Student: The target is a HepT-like ribonuclease domain-containing protein, and the chain shown may be only one domain of it. The binder is a minibinder of 82 residues. Everything we discuss, structures and rankings alike, is computed; nothing has been measured in an assay.
Target sequence: MRGGDPGLYIELMAKAARDAIIFVEGLSDQDFLIDEKTQHAVSMCLIVIGENAKRLFAVAPDAMRGHDDIPWISMARMRDRIAHGYEDLHMGVIWKTVRDDLPPLVKALETMLLSYPDPESSTHDRA
Starting binder: MIVLEYEERLMRNGLDFINDKISREELEASLERAVEVEREGLRDLARRRRELASDAANFADMLDDLDLIIRAVKRKLAEAAQ

The predicted pose of the binder on its target:
């Protein structure tokens, strides 16, 4: 089902970003730094975001044209740092990413999705 | 480490080319470097696979020998219990 539809990859990124934001709701930075379960859940969301940024580049890089406001490279890099277990990755960096970077990313991705309506959901467009 | 570094550089240069920030020649140079890094990594991977297989085979032989002796002792104990 991922036959080069840019909207699919962008939607998966947006969902993972929204999930990460929800997972840290109500937490302080100190709460997050001792909450290993939430750390793992958020880390998985960041992996999904970065993986789909790479997939979008691989299958439909032209969709990324004019979207320099989206930090594609930083997201791909974060995925690599998490997935490959580099020892210098601090949970404080993860925390700041989720709190500072994901909310504007969600807005940018949702705006971008307006150019890629899902054919099956076009009859339910409530944007 | 070096594989991830060149992946990032190539993706950055690819996006810069898409956004008309670098020339085709600049992207081609970046690609050539990344391809060479990949080629070198594949050679290293093949070497590592051969080394791991040899280590695993040696350990399997050690376990086979231990199992042989375990079975021999079990048989001897069963004989002594009769």
């Amino acid at each position: 089902m991922r036959g080069g539809d840019p909207g699919l990859y962008i939607e998966l990124m947006a969902k993972a970003a929204r999930d990460a934001i929800i997972f840290v709701e109500g937490l302080s930075d100190q709460d997050f730094l001792i909450d290993e379960k939430t750390q793992h859940a958020v880390s998985m969301c960041l992996i999904v975001i970065g993986e789909n940024a790479k997939r979008l580049f691989a299958v439909a890089p032209d969709a990324m044209r004019g979207h320099d406001d989206i930090p594609w490279i930083s997201m791909a890099r974060m995925r690599d740092r998490i997935a490959h277990g580099y020892e210098d990755l601090h949970m404080g960096v993860i925390w700041k990413t989720v709190r500072d970077d994901l909310p504007p990313l969600v807005k940018a991705l949702e705006t971008m999705l307006l150019s890629y309506p899902d054919p099956e959901s076009s009859t339910h467009d409530r944007a | 480490m070096i594989v991830l570094e060149y992946e990032e550089r190539l993706m950055r240069n690819g996006l810069d080319f898409i956004n008309d920030k670098i020339s085709r020649e600049e992207l081609e140079a970046s690609l050539e470097r990344a391809v060479e890094v990949e080629r070198e990594g594949l050679r290293d991977l093949a070497r590592r696979r051969r080394e791991l297989a040899s280590d695993a085979a040696n350990f399997a032989d050690m376990l086979d020998d231990l199992d042989l002796i375990i079975r021999a002792v079990k048989r001897k104990l069963a004989e002594a219990a009769q």
Where on the target does this binder sit?

Tutor: On a mostly helical surface with a short loop beside it. Its greasy part includes the target's Phe57, Pro61, Met64, Trp72 and Ile73. Around that lie charged and polar groups: Lys54, Arg65, Asp68, Arg77, Arg79, Asp80 and His84. In the starting model, the binder's helix 1 does most of the work. Its Met11 and Leu15 cover the greasy patch, Ile18 reaches Pro61 and Arg65, and Glu7 forms a salt bridge with Lys54. Near the helix's end, Asn19 hydrogen-bonds to Asp68 and to the backbone of Gly66, while Lys21, in the following loop, pairs with Asp68.

Student: The first candidate changes the middle of helix 1, with the mutation Leu15 to Ile. How does it fare?

Tutor: It is about as likely to bind as the starting design, by the model, so the starting design remains the incumbent. Leu15 touches target Phe57, Met64, Trp72 and Ile73; Ile15 keeps all but Ile73. The two side chains are similarly greasy, which probably explains the small effect.

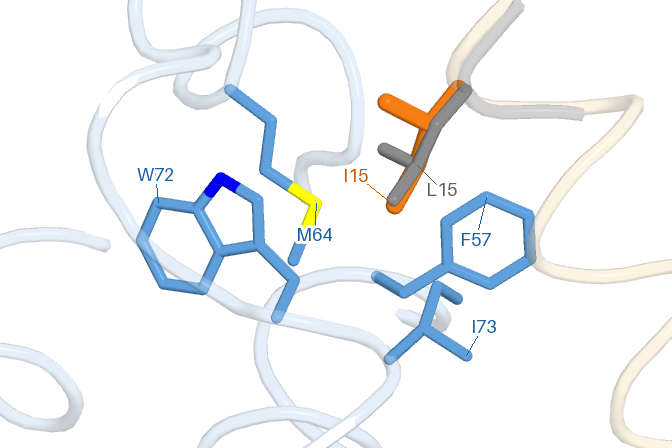
Leu15 to Ile, with the old side chain in gray, the new one in orange and target residues Phe57, Met64, Trp72 and Ile73 in blue. These views use one predicted model apiece and draw its polar contacts as dashes; some don't hold up in repeat predictions, and the text doesn't count them.

Student: Next, also on helix 1, Arg12 to Val. Does losing the charge matter?

Tutor: Not noticeably: the model sees no real change in how likely it is to bind, and the incumbent stays. Arg12 lies against the target's Ile73, and so does Val12. Arginine's charge has no partner here, so a greasy replacement plausibly costs little.

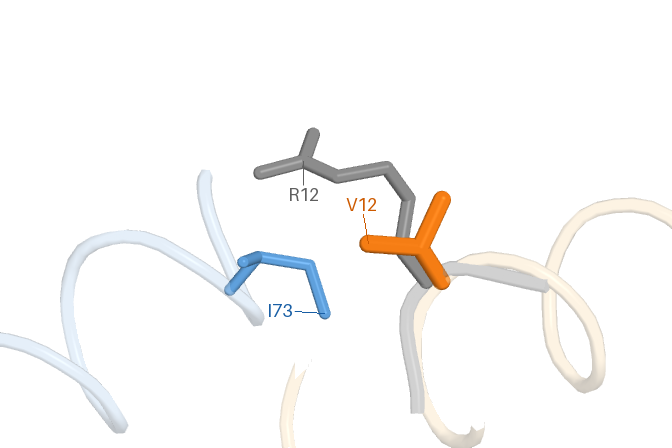
Arg12 to Val beside target residue Ile73.

Student: Now a candidate with two mutations: Arg12 to His on helix 1 and Lys21 to Leu in the loop after it.

Tutor: This pair is much less likely to bind, by the model, and is dropped. Arg12 had touched Ile73, and Lys21 had paired with the target's Asp68. The model can't place the variant reliably, so its new contacts are unknown. Leucine has no charge to offer Asp68, which may contribute, but the pair doesn't show which mutation does the harm.

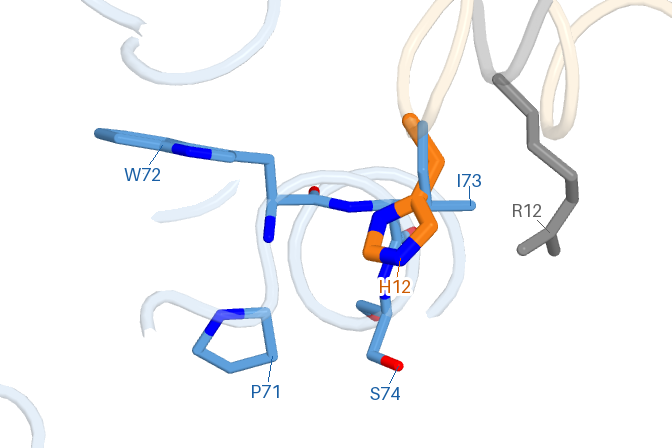
Arg12 to His, laid onto the earlier design's pose, near target residues Pro71, Trp72, Ile73 and Ser74.

Student: What about Ile18 to Asp, towards the end of helix 1?

Tutor: By the model it is less likely to bind, so the incumbent holds. Ile18 sits against the target's Pro61 and Arg65, and its backbone hydrogen-bonds to Arg65. The variant has no dependable placement. Aspartate could in principle attract Arg65, but it gives up the greasy surface that suits Pro61, a likely part of the cost.

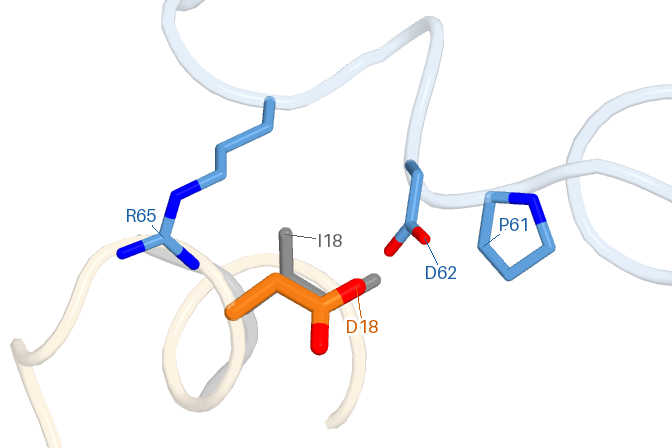
Ile18 to Asp near target residues Pro61, Asp62 and Arg65.

Student: The next candidate combines Arg24 to Tyr on helix 2 with Lys76 to Ile on helix 3.

Tutor: It is much more likely to bind, by the model, and becomes the incumbent with both mutations. Neither original side chain holds a steady contact with the target, and Tyr24 doesn't either. Ile76, however, now lies against Phe57 and Pro61, a greasy side chain on a greasy surface. Elsewhere on the binder, Met1 reaches Tyr86, while Asn58 and Met62 reach His84. Ile76 is the more visible contributor, but the two mutations were never separated.

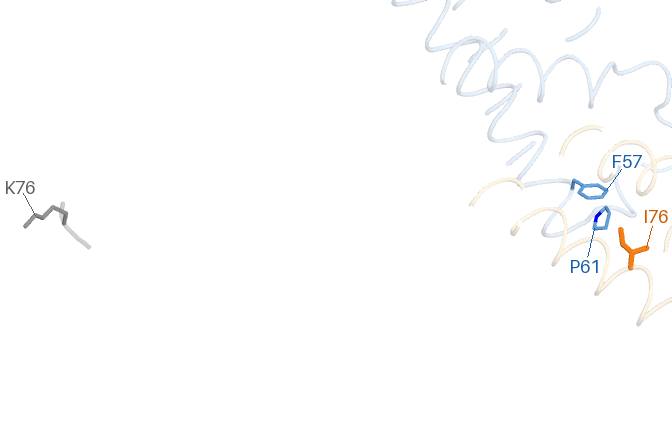
Lys76 to Ile near target residues Phe57 and Pro61, with the old binder laid onto the new pose.

Student: From that incumbent, Glu8 to His on helix 1.

Tutor: The model rates it more likely to bind, so His8 is carried forward. In the incumbent, Glu8 touches Ile73 and forms a salt bridge with the target's Arg77. His8 instead lies against Arg77 and Asp80 and hydrogen-bonds to Asp80. That new bond may help, though a salt bridge is lost in exchange, so the contacts don't fully explain the gain.

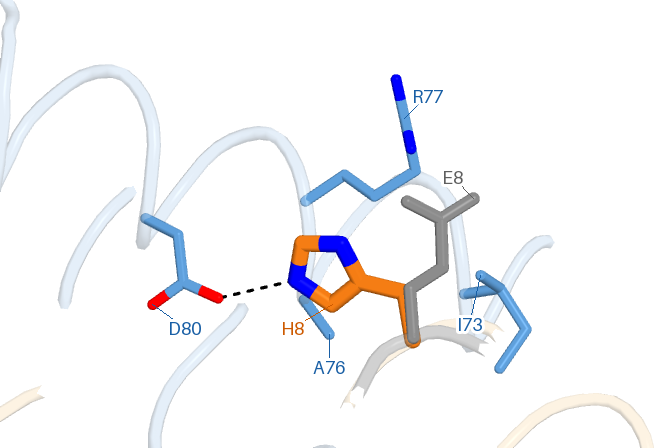
Glu8 to His near target residues Ile73, Ala76, Arg77 and Asp80.

Student: Then Ala72 to Val, on helix 3. It's only slightly larger.

Tutor: Even so, it is much less likely to bind, by the model, and Ala72 stays. Both side chains touch the target's Phe57 and Ala58, but the neighbouring Val73 loses its contact with Phe57. The extra bulk probably disturbs a close fit.

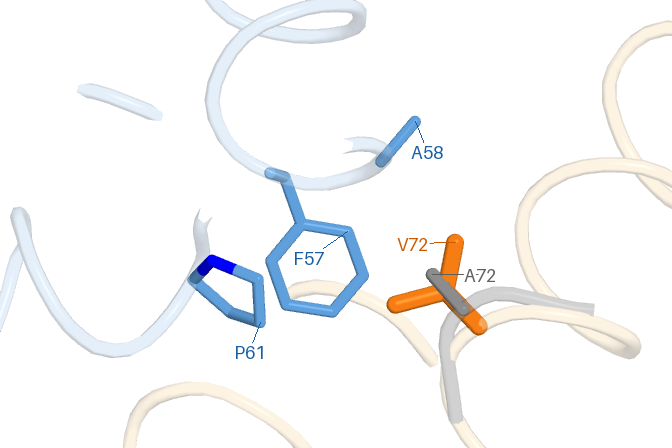
Ala72 to Val near target residues Phe57, Ala58 and Pro61.

Student: Another pair on helix 1: Arg12 to Glu together with Leu15 to Ile.

Tutor: The model makes this candidate far less likely to bind than the incumbent, which stays. Glu12 still touches Ile73 and no longer sets a positive charge near the target's Arg77. Ile15 keeps Leu15's four contacts, and Met11 gains one with Lys54. Nothing in those contacts explains the drop. Leu15 to Ile alone was neutral in the starting design, which casts suspicion on Glu12 without proving it.

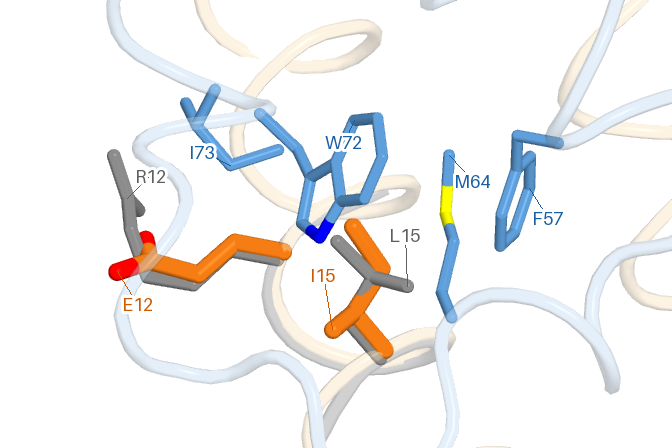
Leu15 to Ile, in the candidate that also carries Arg12 to Glu, near target residues Phe57, Met64, Trp72 and Ile73.

Student: Back to position 18, this time Ile18 to Glu.

Tutor: It is much less likely to bind, by the model, and Ile18 is kept. As before, isoleucine covers Pro61 and Arg65 and its backbone bonds to Arg65, whereas the variant can't be placed with any assurance. Both acids tried here fall short, which fits a need for a greasy side chain against Pro61.

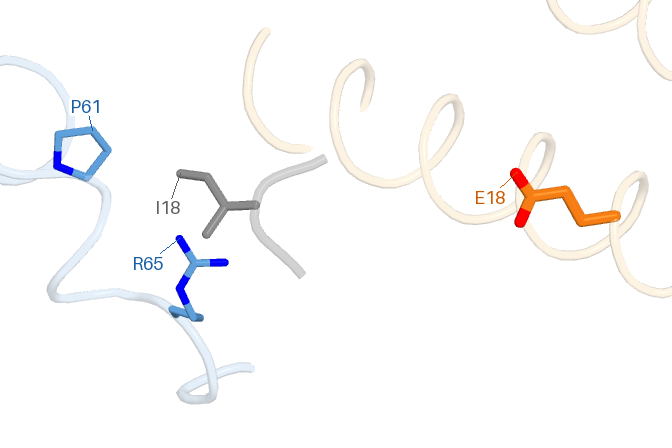
Ile18 to Glu, laid onto the earlier design's pose, near target residues Pro61 and Arg65.

Student: And position 72 again, with Ala72 to Leu?

Tutor: Again the candidate is much less likely to bind, by the model, leaving the incumbent in place. Alanine's contacts with Phe57 and Ala58 can't be compared with leucine's, because the model gives no trustworthy placement. Since valine and leucine both do badly, limited room is the simplest inference.

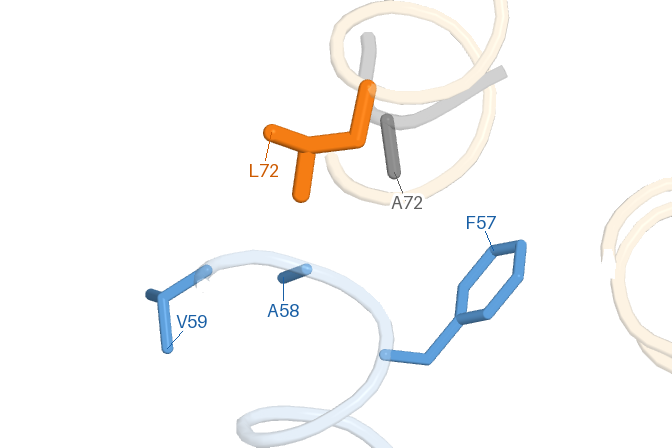
Ala72 to Leu near target residues Phe57, Ala58 and Val59.

Student: Next, Leu68 to Glu, also on helix 3.

Tutor: By the model this one is far less likely to bind, so Leu68 remains. Leu68 rests against the target's Lys54 and Ala58. Glu68 loses both, and although it forms a salt bridge with Arg55, it also comes close to the target's Glu51, which carries the same charge. That repulsion and the lost greasy contact with Ala58 probably outweigh the new pairing.

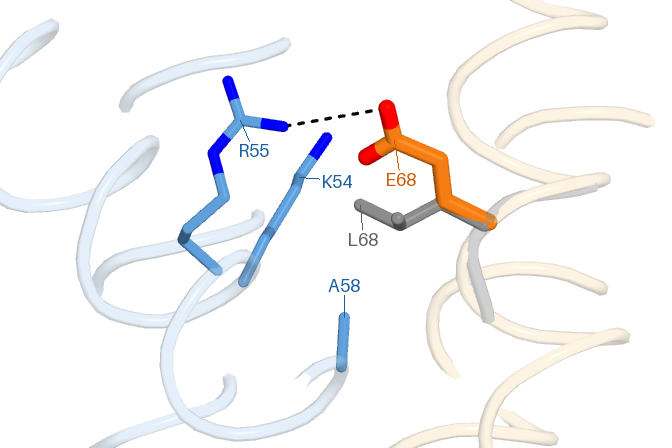
Leu68 to Glu near target residues Lys54, Arg55 and Ala58.

Student: Here position 68 changes along with a neighbour on helix 3: Leu68 to Gln and Arg75 to Tyr.

Tutor: The pair is much less likely to bind, by the model, and isn't kept. Gln68 still touches Ala58 but not Lys54. Arg75's side chain had hydrogen-bonded to the backbone of Ala58, while Tyr75 finds no steady contact. The binder's Asp65 gains a hydrogen bond to His84, evidently not enough to compensate. Either mutation could be responsible, or both.

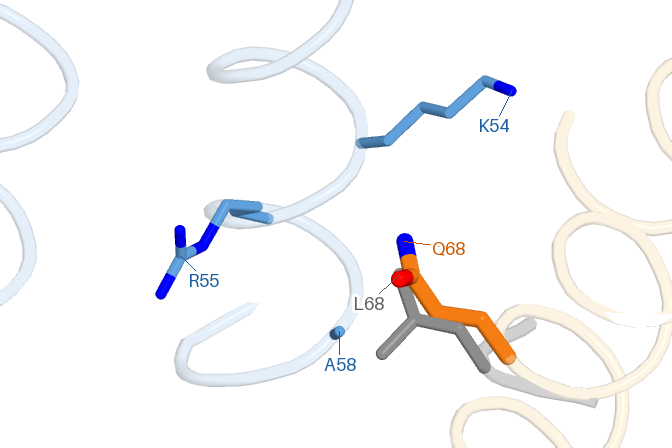
Leu68 to Gln, in the candidate that also carries Arg75 to Tyr, near target residues Lys54, Arg55 and Ala58.

Student: Now Asn58 to Ser, near the start of helix 3.

Tutor: This candidate is more likely to bind, by the model, and Ser58 joins the incumbent. Asn58 both hydrogen-bonds to the target's His84 and lies against it; the smaller serine keeps only the hydrogen bond. The contacts therefore show what is preserved, but not why the prediction improves.

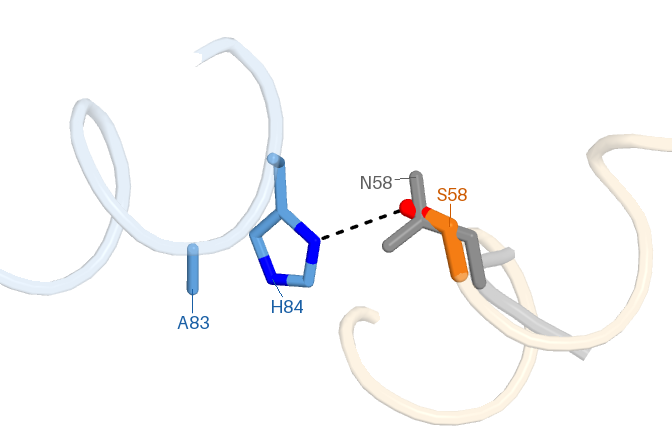
Asn58 to Ser near target residues Ala83 and His84.

Student: With that in place, Leu68 to Met?

Tutor: It comes out level with the incumbent, neither more nor less likely to bind by the model, so Leu68 stays. Met68 keeps the contacts with Lys54 and Ala58. Met1 also reaches Tyr86, and Asp61 gains a salt bridge with Arg79 and a hydrogen bond to His84, without a visible benefit. One greasy side chain replacing another probably accounts for the tolerance.

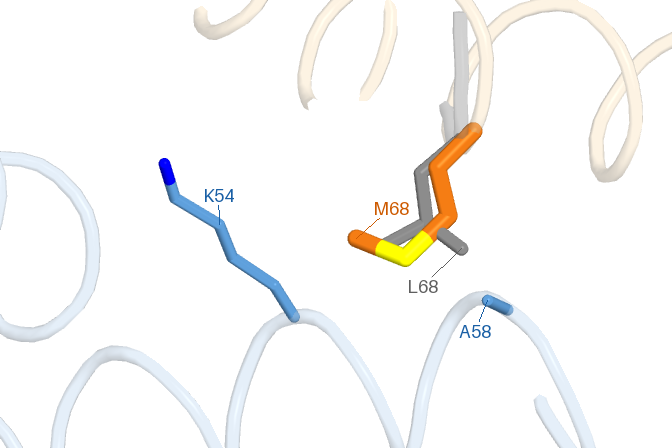
Leu68 to Met near target residues Lys54 and Ala58.

Student: Asn19 faces an acidic residue, Asp68. What about Asn19 to Arg?

Tutor: It is much less likely to bind, by the model, and Asn19 is retained. Arg19 does form a salt bridge with Asp68, but the hydrogen bond from Asn19's side chain to the backbone of Gly66 is gone, the whole binder shifts, and Lys21 loses its own salt bridge with Asp68. The larger arginine probably fits poorly where asparagine made two hydrogen bonds.

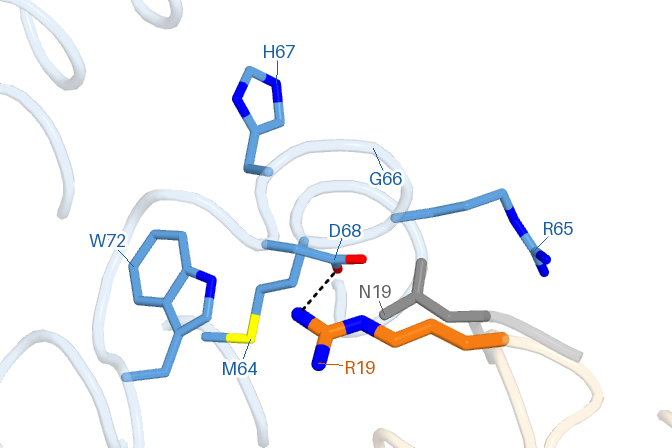
Asn19 to Arg near target residues Met64, Arg65, Gly66, His67, Asp68 and Trp72.

Student: On helix 3, Met62 to Phe. Would an aromatic ring suit His84?

Tutor: The model says it is less likely to bind, so the incumbent keeps Met62. Phe62 still touches His84, and Asp65 gains a hydrogen bond to it. Yet Ser58 loses its hydrogen bond to His84, and Leu68 lets go of Lys54. The bulkier ring may be unsettling its neighbours.

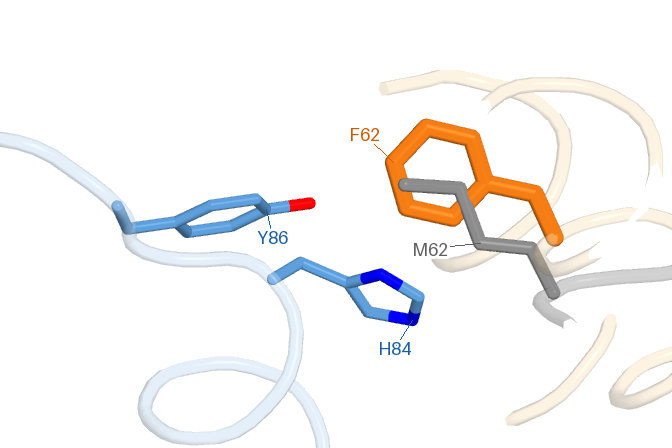
Met62 to Phe near target residues His84 and Tyr86.

Student: And an aromatic residue on helix 1: Met11 to Tyr?

Tutor: That is far less likely to bind, by the model, and Met11 stays. Methionine sits against Phe57 and Ile73 in the greasy patch. The variant's placement is too uncertain to read contacts from, but tyrosine is bulkier and brings a polar hydroxyl, either of which could spoil the fit.

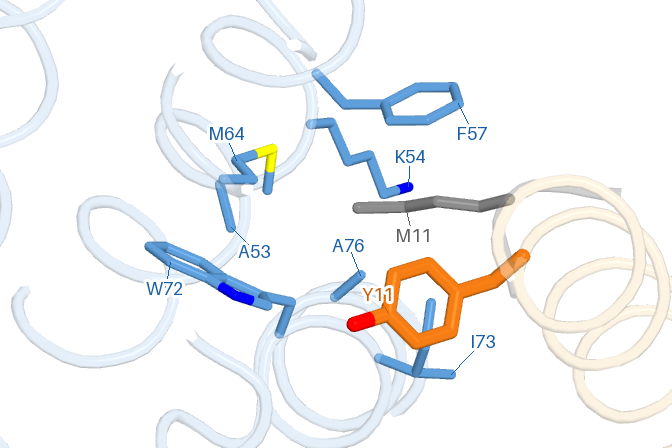
Met11 to Tyr, laid onto the earlier design's pose, near target residues Ala53, Lys54, Phe57, Met64, Trp72, Ile73 and Ala76.

Student: Another double on helix 1: Arg12 to Val with Leu15 to Ala.

Tutor: The candidate is much less likely to bind, by the model, and is set aside. Leu15 spans Phe57, Met64, Trp72 and Ile73, and alanine has far less greasy surface to cover them. That is a plausible cause, especially as Arg12 to Val alone was neutral in the starting design. Still, the variant has no reliable placement, and the pair doesn't isolate either mutation.

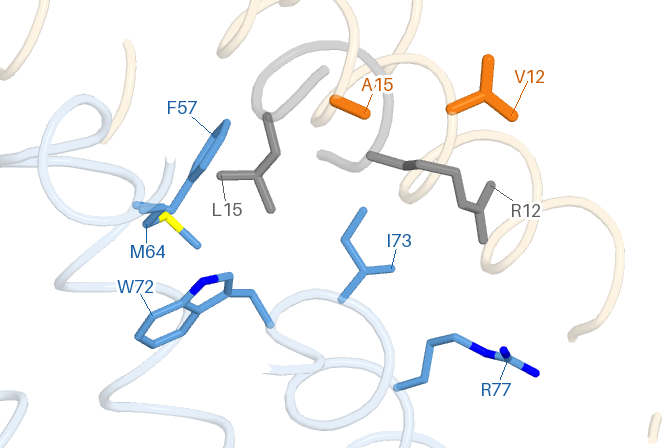
Leu15 to Ala and Arg12 to Val near target residues Phe57, Met64, Trp72, Ile73 and Arg77.

Student: Then Arg12 to Glu with Asn19 to Asp?

Tutor: Much less likely to bind, by the model; the incumbent is unchanged. Glu12 keeps its contact with Ile73. Asp19 still hydrogen-bonds to the backbone of Gly66, but its negative charge now lies near the target's Asp68, where Asn19 had formed a hydrogen bond. Repulsion there is a likely contributor, though Glu12 may share the blame.

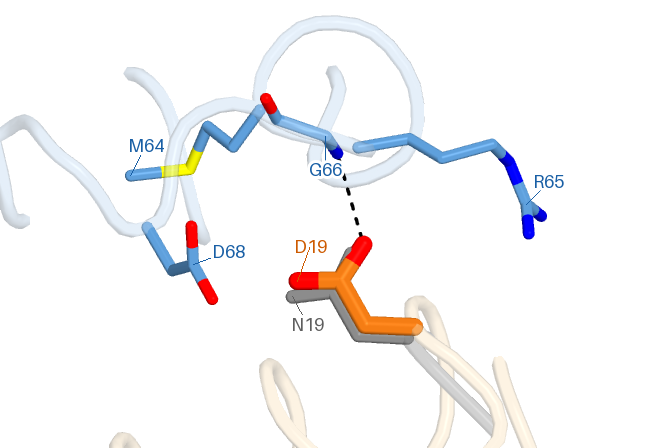
Asn19 to Asp near target residues Met64, Arg65, Gly66 and Asp68.

Student: So which design is the overall best, and how does it compare with the start?

Tutor: It is the incumbent carrying Glu8 to His, Arg24 to Tyr, Asn58 to Ser and Lys76 to Ile, and it is much more likely to bind than the starting design, by the model.
Final binder: MIVLEYEHRLMRNGLDFINDKISYEELEASLERAVEVEREGLRDLARRRRELASDAASFADMLDDLDLIIRAVKRILAEAAQ

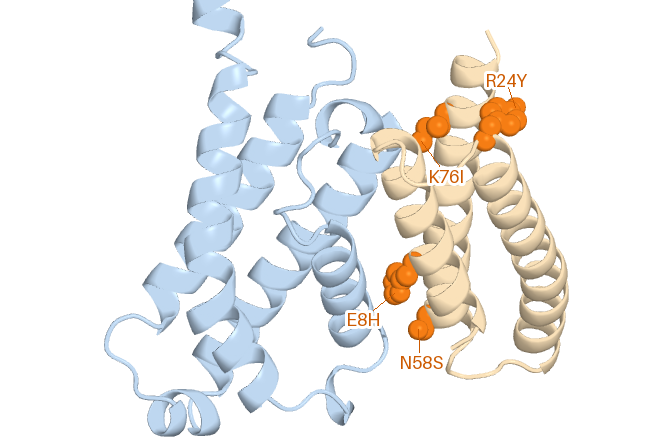
The whole final complex, with the target in pale blue, the binder in pale orange and the side chains that differ from the start as orange spheres.

Student: What, then, does this target want from a binder?

Tutor: The predictions favor two helices sharing the surface. On helix 1, keep greasy side chains at 11, 15 and 18 over the patch from Phe57 to Ile73. Tyrosine at 11 and acids at 18 are disfavored; isoleucine at 15 is tolerated in the starting design, while alanine there was tried only alongside another mutation. Histidine is preferred to glutamate at 8, next to Asp80. At 19, neutral asparagine suits Gly66 and Asp68: arginine does poorly, and aspartate did too, though in a pair. A positive charge at 21 makes sense beside Asp68, but its value was never isolated.

On helix 3, the predictions favor a small alanine at 72, a greasy leucine or methionine at 68, methionine over phenylalanine at 62 and serine over asparagine at 58. Isoleucine at 76 suits Phe57 and Pro61, although its gain arrived together with Tyr24. Arg75 has a useful-looking bond to Ala58's backbone, again untested alone. Position 12 stays unsettled: valine alone is neutral in the starting design, while histidine and glutamate appear only in pairs that do badly. Above all, avoid adding bulk where the fit is close, acids against the greasy patch, and negative charge beside the target's own acids.